Minibinder design against the Jannaschia UPF0301 protein BCF38_102472

Target sequence: MTRIETSLSPLAGRLLVAMPSVTERAFRKSVALICAHSESGAMGLLINRPATNMTLRRLLSEGGMPPPQVAIGVPIHAGGPADIERRFILHSEDYDLPAHTLKVCDGIWLTPHEDVLIDIGRGRGPAQAFIAMGYCGWGPGQLEEEIAGGAWLTSPATPDMVFDLPSEDRWPNSMERMGIAPSSLSILSGHA

Starting binder, 64 residues: MLTREEKVQIALDRFFQFMGYYDRKHGIYSRRFPSKKPRKDFDFPEEFKSPTDYLEYLFSELLS

Predicted starting complex, target first:
């Protein structure tokens, strides 16, 4: 019998904003939305890694699902290196699959189920949607240690950051909202 | 008896534990930075092909 674990989710619904010390190409100047967090680990989605050669039509086709019936441009991003064949849909709260959907924060819900894609293609999806392919995972205590080590700053997520702001602006805008000008961070290296 | 929020938390905690098992089974040691804490293994069914497949199963069982 599995023991019920009660946990705090203090970072769910927050953005992680990569500090300049994060130099790995996959995460440099990245912004991640933390969707779930506990003592057992964390899961998040990168929101500024557009997959510009991917379309809803192609995702549906690759999944053996019907093609779209409406012309709809839904952002599609690489959400992280884990489970890249799986799709995680961030969306507005007007859409709910009760057996699959969870609330991340006000105005941002998450459904990791292919029915959302079908509904979007038929014009019956959420009013706002963001499709992530794959996710970022953290083990127990790992995210907390990375934050304490200065890899990430955190801020509350807002629907405009996920659904509206152009993805290339998300990192600079997050830095500015925290009072940090991106140009003042670009560099101290290379001076004599 | 259990609220929906409690069921979601159970599913997410087991999903996180499965990620640790899956990473160890497939030689995946870190997805970002080296972890300083070892992941705790737990007993789970082997029929799931990925951590996300397990999460979907848990949601279907607990939230339906």
């Amino acid at each position: 019998m599995t023991r019920i674990e009660t946990s705090l989710s203090p970072l769910a619904g927050r953005l992680l904003v990569a500090m300049p010390s994060v130099t790995e190409r996959a995460f440099r100047k990245s912004v991640a939305l933390i969707c779930a967090h506990s003592e057992s680990g964390a899961m998040g989605l990168l929101i500024n890694r557009p997959a510009t050669n991917m379309t809803l039509r192609r995702l549906l086709s690759e999944g053996g699902m019907p093609p779209p019936q409406v012309a709809i441009g839904v952002p599609i991003h690489a959400g992280g290196p884990a489970d890249i064949e799986r799709r995680f849909i961030l969306h507005s709260e007007d859409y709910d699959l009760p057996a699959h959907t969870l609330k991340v924060c006000d105005g941002i819900w998450l459904t990791p189920h292919e029915d959302v894609l079908i509904d979007i293609g038929r014009g019956r999806g959420p009013a706002q949607a963001f499709i992530a392919m794959g996710y970022c995972g953290w083990g127990p205590g790992q995210l907390e240690e990375e934050i304490a080590g200065g890899a990430w700053l955190t801020s509350p997520a807002t629907p405009d950051m996920v659904f509206d702001l152009p993805s290339e602006d998300r990192w600079p805008n997050s830095m500015e909202r925290m009072g940090i000008a991106p140009s003042s961070l670009s560099i101290l290296s290379g001076h004599a | 008896m259990l609220t929906r929020e409690e069921k979601v938390q159970i599913a997410l905690d087991r999903f996180f534990q499965f990620m640790g098992y899956y990473d160890r089974k497939h030689g995946i040691y870190s997805r970002r930075f080296p972890s300083k804490k070892p992941r705790k293994d737990f007993d789970f069914p082997e029929e799931f092909k990925s951590p996300t497949d397990y999460l979907e199963y848990l949601f279907s069982e607990l939230l339906s």

The site combined a strand surface around target A36, M43 and L102, loops around target A82, H100 and Y135, and a helix carrying target E145 and E146. The binder met it with two helices and the long loop between them. All structures and binding effects here came from computational prediction, not laboratory tests. Each step made swaps in the parent sequence, meaning the best design up to that point, and was compared with it.

Step 1. F16L changed a helix 1 residue that lay against target A36, H37 and S40 through M43. The variant was predicted to be affinity-enhancing and became the parent sequence. Leucine kept the same contacts, and binder D13 gained a hydrogen bond to target S40. The smaller side chain probably fitted this patch more easily.

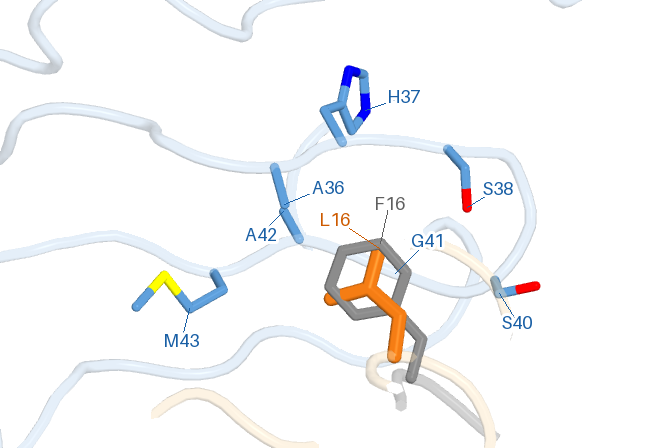
F16L beside target A36, H37, S40 and M43, with the old side chain gray, the new one orange and target residues blue. These views use one predicted model apiece and draw its polar contacts as dashes; the description keeps to bonds found in a majority of the models.

Step 2. D23Y replaced a helix 1 residue with no steady contact, and E56N replaced a helix 2 residue that bonded to target R86 and H113. Predicted affinity went up, and both swaps were kept. Y23 rested on target A82 and hydrogen-bonded to the backbone of target D83. N56 traded the R86 salt bridge for hydrogen bonds to target H100 and the P112 backbone, while binder L55 and F59 settled against that proline. Either swap could have supplied the gain.

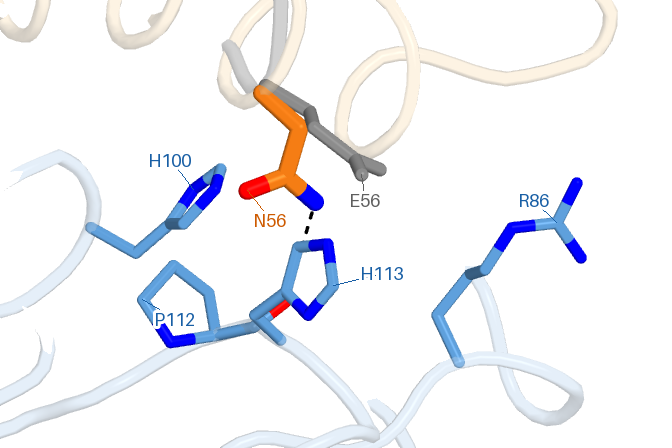
E56N among target R86, H100, P112 and H113.

Step 3. Y29K, F33P and P34G changed the loop, and F59L changed helix 2. Y29 had no steady contact, F33 lay on target P81 and A82 with a backbone bond to G137, P34 grazed the target near G139, and F59 covered target H100, L102 and P112. Modelled binding was better, and all four were carried forward. L59 kept those partners, while the new loop residues made only glancing contact. Binder R31 reached target F27 and binder Y23 reached target Y135, so the loop may have rearranged favorably, though no swap was isolated.

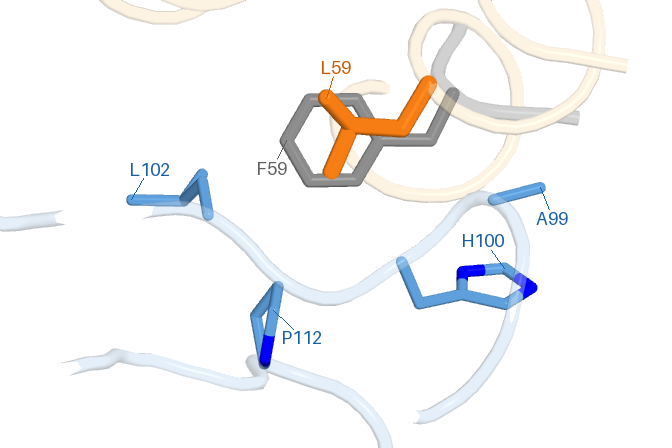
F59L beside target H100, L102 and P112.

Step 4. S30A removed a hydroxyl from a loop residue that brushed target P81, A82 and G137. The variant's predicted binding paralleled that of the parent sequence, which stayed in place. Alanine made the same faint contacts, suggesting that the hydroxyl contributed little.

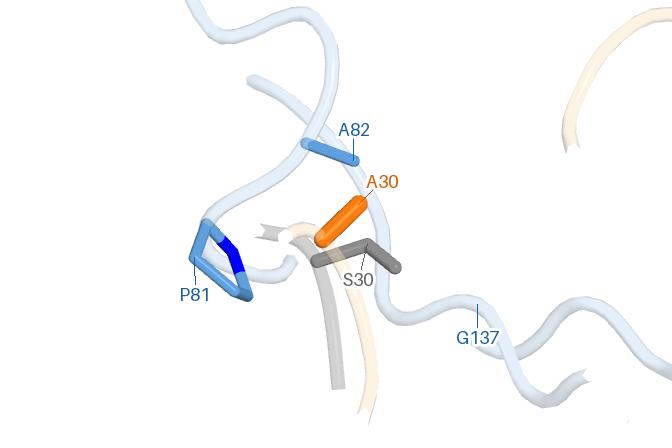
S30A near target P81, A82 and G137.

Step 5. F15Y, S30D, R31N and S60I were made together. F15 lay against target M43 and Y135, while R31 formed salt bridges with target E24 and E146 and rested on F27 and W138. S30 and S60 touched the target only lightly. The variant was predicted to be strongly affinity-lowering and was dropped. It could not be placed reliably on the target, so its contacts offered no explanation. Removing a positive charge and adding a negative one near target glutamates may have contributed.

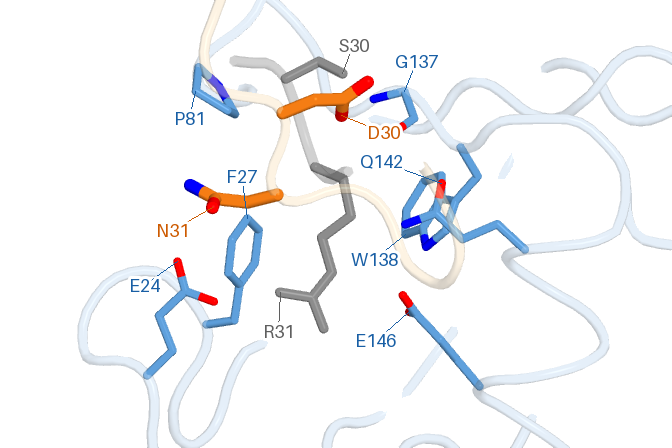
R31N and S30D near target E24, F27, W138 and E146, with the variant laid onto the earlier design's pose.

Step 6. F15S removed the helix 1 ring that sat against target M43 and Y135. Predicted affinity went down, and F15 stayed. Serine made no steady contact, and binder L16, Y23 and L59 each lost an interaction as well. The ring probably helped seat the whole binder, in addition to covering its own hydrophobic patch.

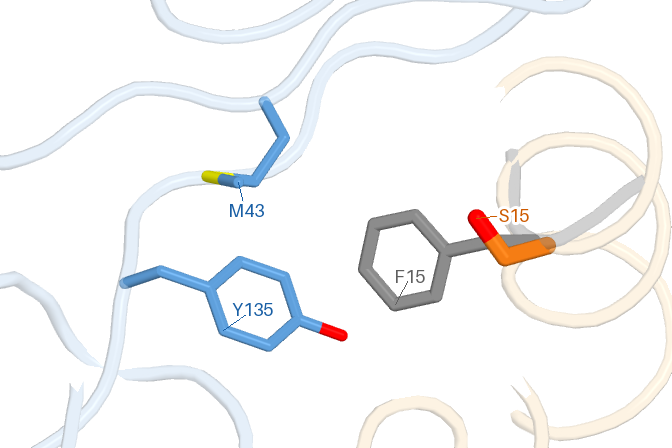
F15S beside target M43 and Y135.

Step 7. S30A was paired with R31I, replacing the lightly touching serine and the arginine that engaged target E24, F27, W138 and E146. Computed binding was better, and the pair entered the parent sequence. A30 rested on target A82 and I31 on target G137. Binder R32 took over the contacts with target F27 and W138 and gained a backbone hydrogen bond to G137. Since S30A alone had been neutral, R31I probably drove the gain, perhaps by letting the neighboring arginine occupy that site.

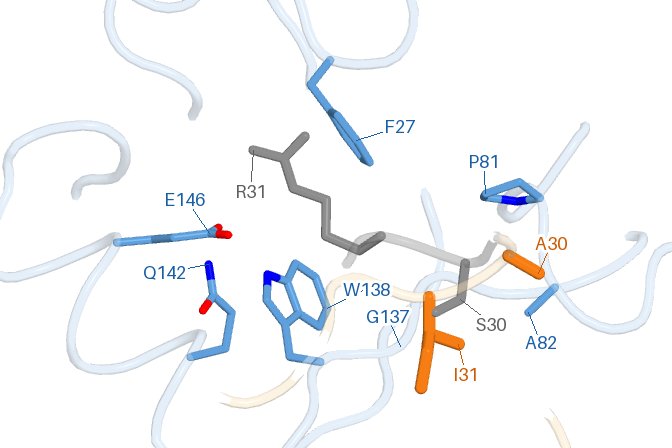
R31I and S30A among target F27, A82, G137, W138 and E146.

Step 8. D13S and M19F changed helix 1, where D13 hydrogen-bonded to target S38 and S40 and M19 lay across target Y135 and G137. The variant's predicted binding fell far below that of the parent sequence, and it was discarded. S13 only grazed the two serines. F19 kept the methionine's partners, but the binder's loop lost contacts with target A82, G137 and G139. Lost hydrogen bonds, crowding by the rigid ring, or both could have been responsible.

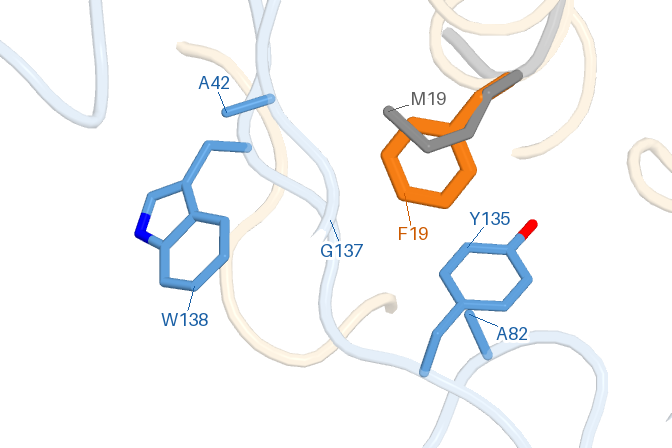
M19F near target A82, Y135 and G137.

Step 9. D13P and L16H replaced the aspartate bonded to target S38 and S40 and the leucine seated between target A36 and A42. The variant was modelled as strongly affinity-lowering and was not kept. No dependable bound arrangement emerged. Proline could have distorted helix 1, and histidine may have been too polar for the leucine's site, but the two effects were not separated.

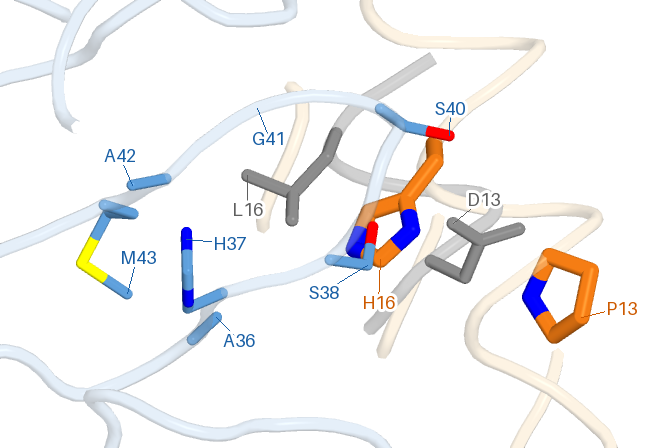
L16H and D13P near target A36, S38, S40 and A42, with the variant laid onto the earlier design's pose.

Step 10. F15M replaced the ring on target M43 and Y135, and R32Y changed the loop arginine. R32 had salt bridges to target E24 and E146, contacts with F27 and W138, and backbone bonds to G137 and G139. Predicted affinity went down sharply, and neither swap was kept. M15 reached only target M43. Y32 lay along target G137 through G139 without the salt bridges or backbone bonds, and binder S35 lost its own backbone bonds. Both swaps plausibly weakened an anchor.

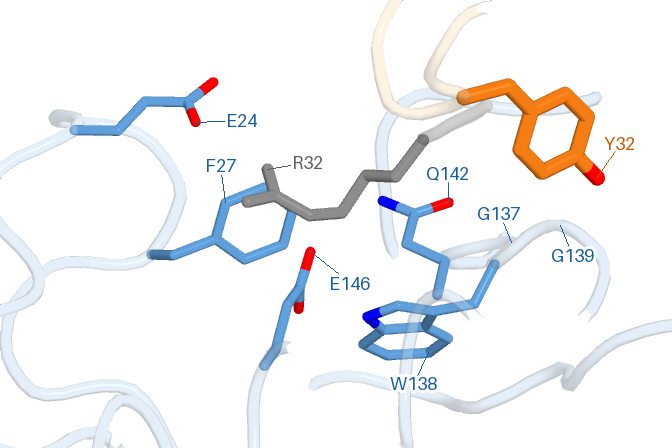
R32Y among target E24, F27, G137, W138 and E146.

Step 11. I31Q and P33H changed the loop on either side of R32, where I31 rested on target G137 and P33 brushed target G139 and Q142. Modelled binding was worse, so the parent sequence stood. Both new side chains made only slight contact, and binder R32 lost its backbone bond to target G139. The isoleucine and proline, both conformationally restricted, may have held the arginine in position.

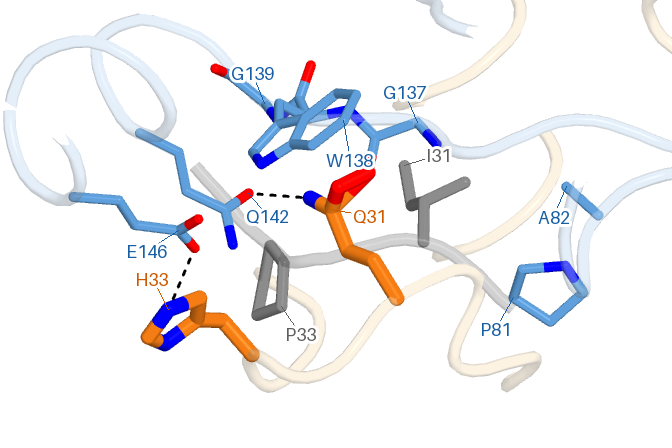
I31Q and P33H near target P81, G137, G139 and Q142.

Step 12. I31Y alone put an aromatic ring in place of the isoleucine on target G137. The variant was predicted to underperform the parent sequence and was set aside. Tyrosine spread across target G137, W138 and G139, but binder R32 no longer leaned on target E146, and binder S35 lost its bond to the target G141 backbone. The wider contact apparently came at the expense of the neighbors' fit.

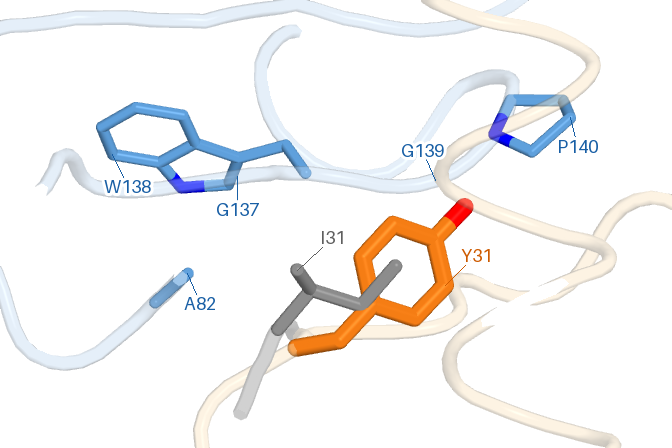
I31Y beside target G137, W138 and G139.

Step 13. P33F in the loop came with D53N, L55I and S60K in helix 2. P33 skimmed target G139 and Q142, D53 formed a salt bridge with target R86, L55 touched target P112, and S60 had a backbone bond to target A99. The variant was predicted to be strongly affinity-lowering and was dropped. The F33 backbone bonded to target Q142, but binder S35 lost its bonds to target P140 and G141. N53 kept only a hydrogen bond to target R86, I55 had no steady contact, and K60 only grazed target A99. These losses probably added up.

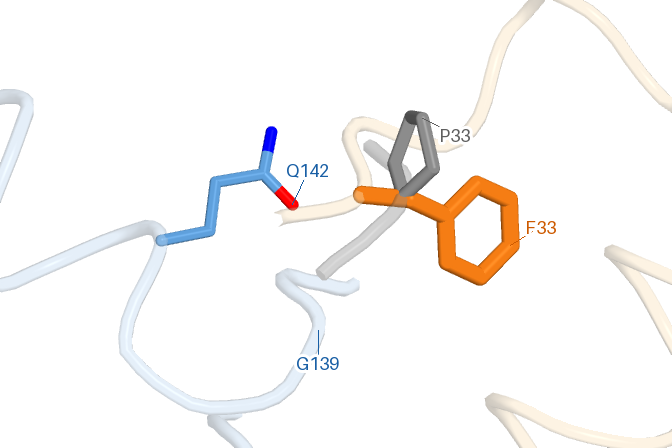
P33F near target G139 and Q142.

Step 14. S35N changed a loop residue that hydrogen-bonded to target E145 and to the backbone of target P140 and G141. Predicted affinity held steady, and serine was retained. Asparagine preserved these bonds and added contact with target G141, so either small polar side chain seemed adequate.

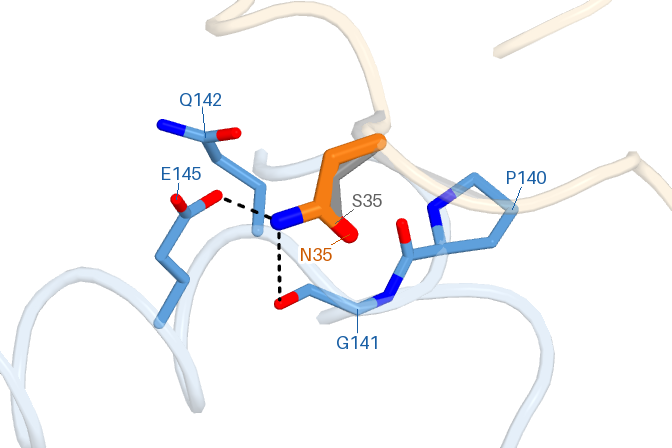
S35N beside target P140, G141 and E145.

Step 15. A30F and I31L replaced the loop residues resting on target A82 and G137. Computed binding was worse, and both swaps were rejected. F30 only skimmed target G137, L31 turned to target F27, and binder R32 lost its backbone bonds to target G137 and G139. Added bulk at 30 or altered branching at 31 may have pushed the loop out of alignment.

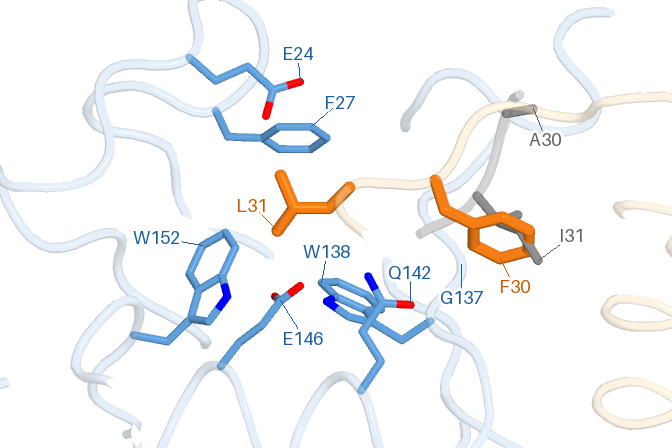
I31L and A30F near target F27, G137 and W138, with the old binder laid onto the new pose.

Step 16. S64D added a charge at the binder's C-terminal residue, which brushed target A99. The variant's predicted binding matched that of the parent sequence, and the swap was not adopted. Aspartate touched target A99 just as lightly, consistent with a position at the edge of the interface.

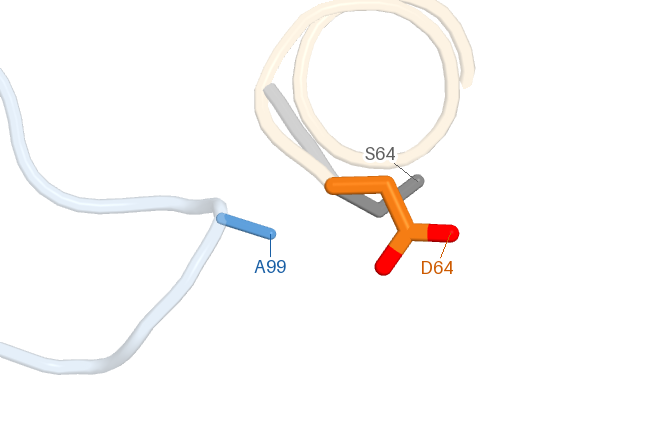
S64D near target A99.

Step 17. K37P replaced a loop lysine that made only passing contact with target P140. The variant was modelled as affinity-lowering, and K37 stayed. Proline made no steady contact. Binder K36 gained a salt bridge to target E145, but binder R32 and S35 lost backbone bonds to target G139, P140 and G141. Proline's restricted backbone probably reshaped the loop.

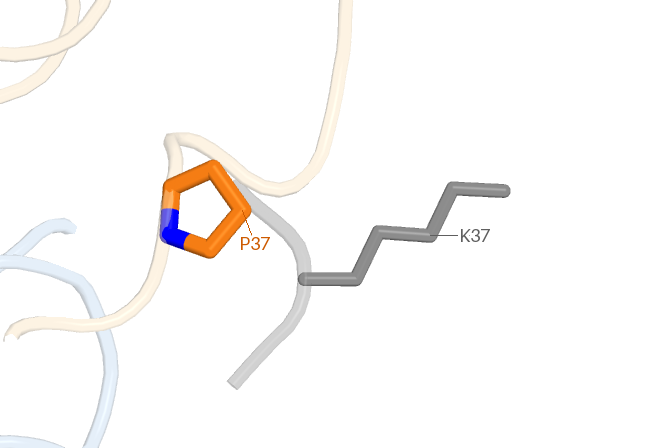
K37P, with the old binder laid onto the new pose and no target residue close enough to be drawn.

Step 18. E6H and M19L in helix 1 came with S35K and R39H in the loop. E6 had no steady contact, M19 covered target Y135 and G137, S35 bonded to target P140, G141 and E145, and R39 formed a salt bridge with target E39. Predicted affinity went down, and the parent sequence stood. H6 grazed target S7, L19 kept only target Y135, K35 lay against target E145 without the hydrogen bonds, and H39 lost the salt bridge. The loop's lost polar contacts were a plausible cause, though no swap was tested alone.

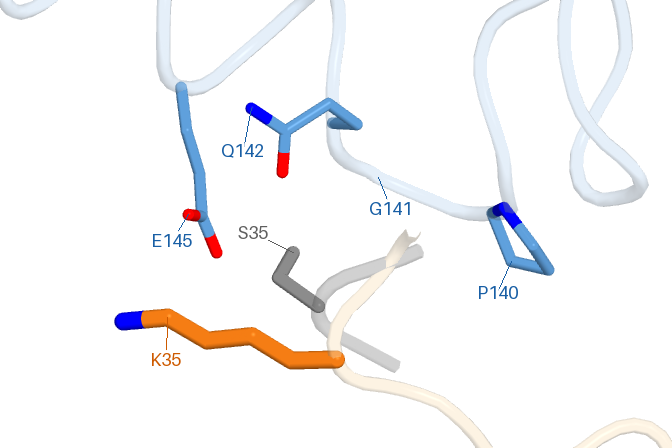
S35K beside target P140, G141 and E145.

The best design was the one from step 7, carrying F16L, D23Y, Y29K, S30A, R31I, F33P, P34G, E56N and F59L. It was predicted to bind far better than the start, with a confidently modelled interface.

Final binder: MLTREEKVQIALDRFLQFMGYYYRKHGIKAIRPGSKKPRKDFDFPEEFKSPTDYLNYLLSELLS

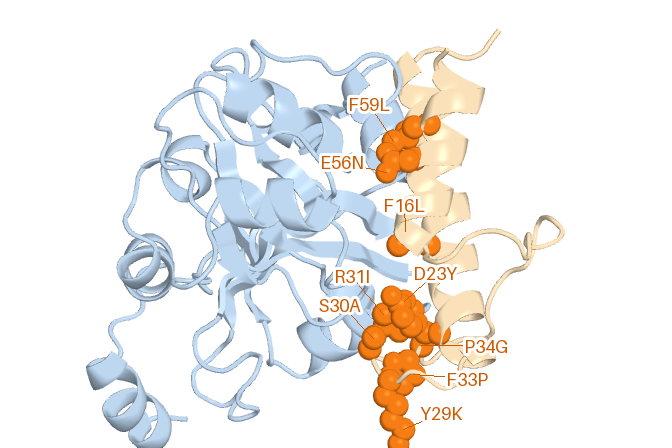
The whole final complex, with the target pale blue, the binder pale orange and side chains that differ from the start as orange spheres.

On helix 1, the predictions favored a hydrophobic face: F15 against target M43 and Y135, leucine over phenylalanine at 16, and M19 across target Y135 and G137. Binder D13 and Y23 flanked it with hydrogen bonds. On helix 2, the favored design placed T52 and D53 at target D83 and R86, a short polar N56 between target H100 and P112, and L55 and L59 around that proline. Many of these preferences came from grouped swaps and were therefore less certain.

In the loop, the predictions favored a small residue at 30, isoleucine at 31, arginine at 32 reaching target E24 and E146, and serine or asparagine at 35. Backbone hydrogen bonds to the target's G137 through G141 stretch recurred as a theme, since most disfavored loop variants lost some of them. The clearest swaps to avoid were serine at 15, tyrosine at 31 and proline at 37, each predicted to weaken binding on its own.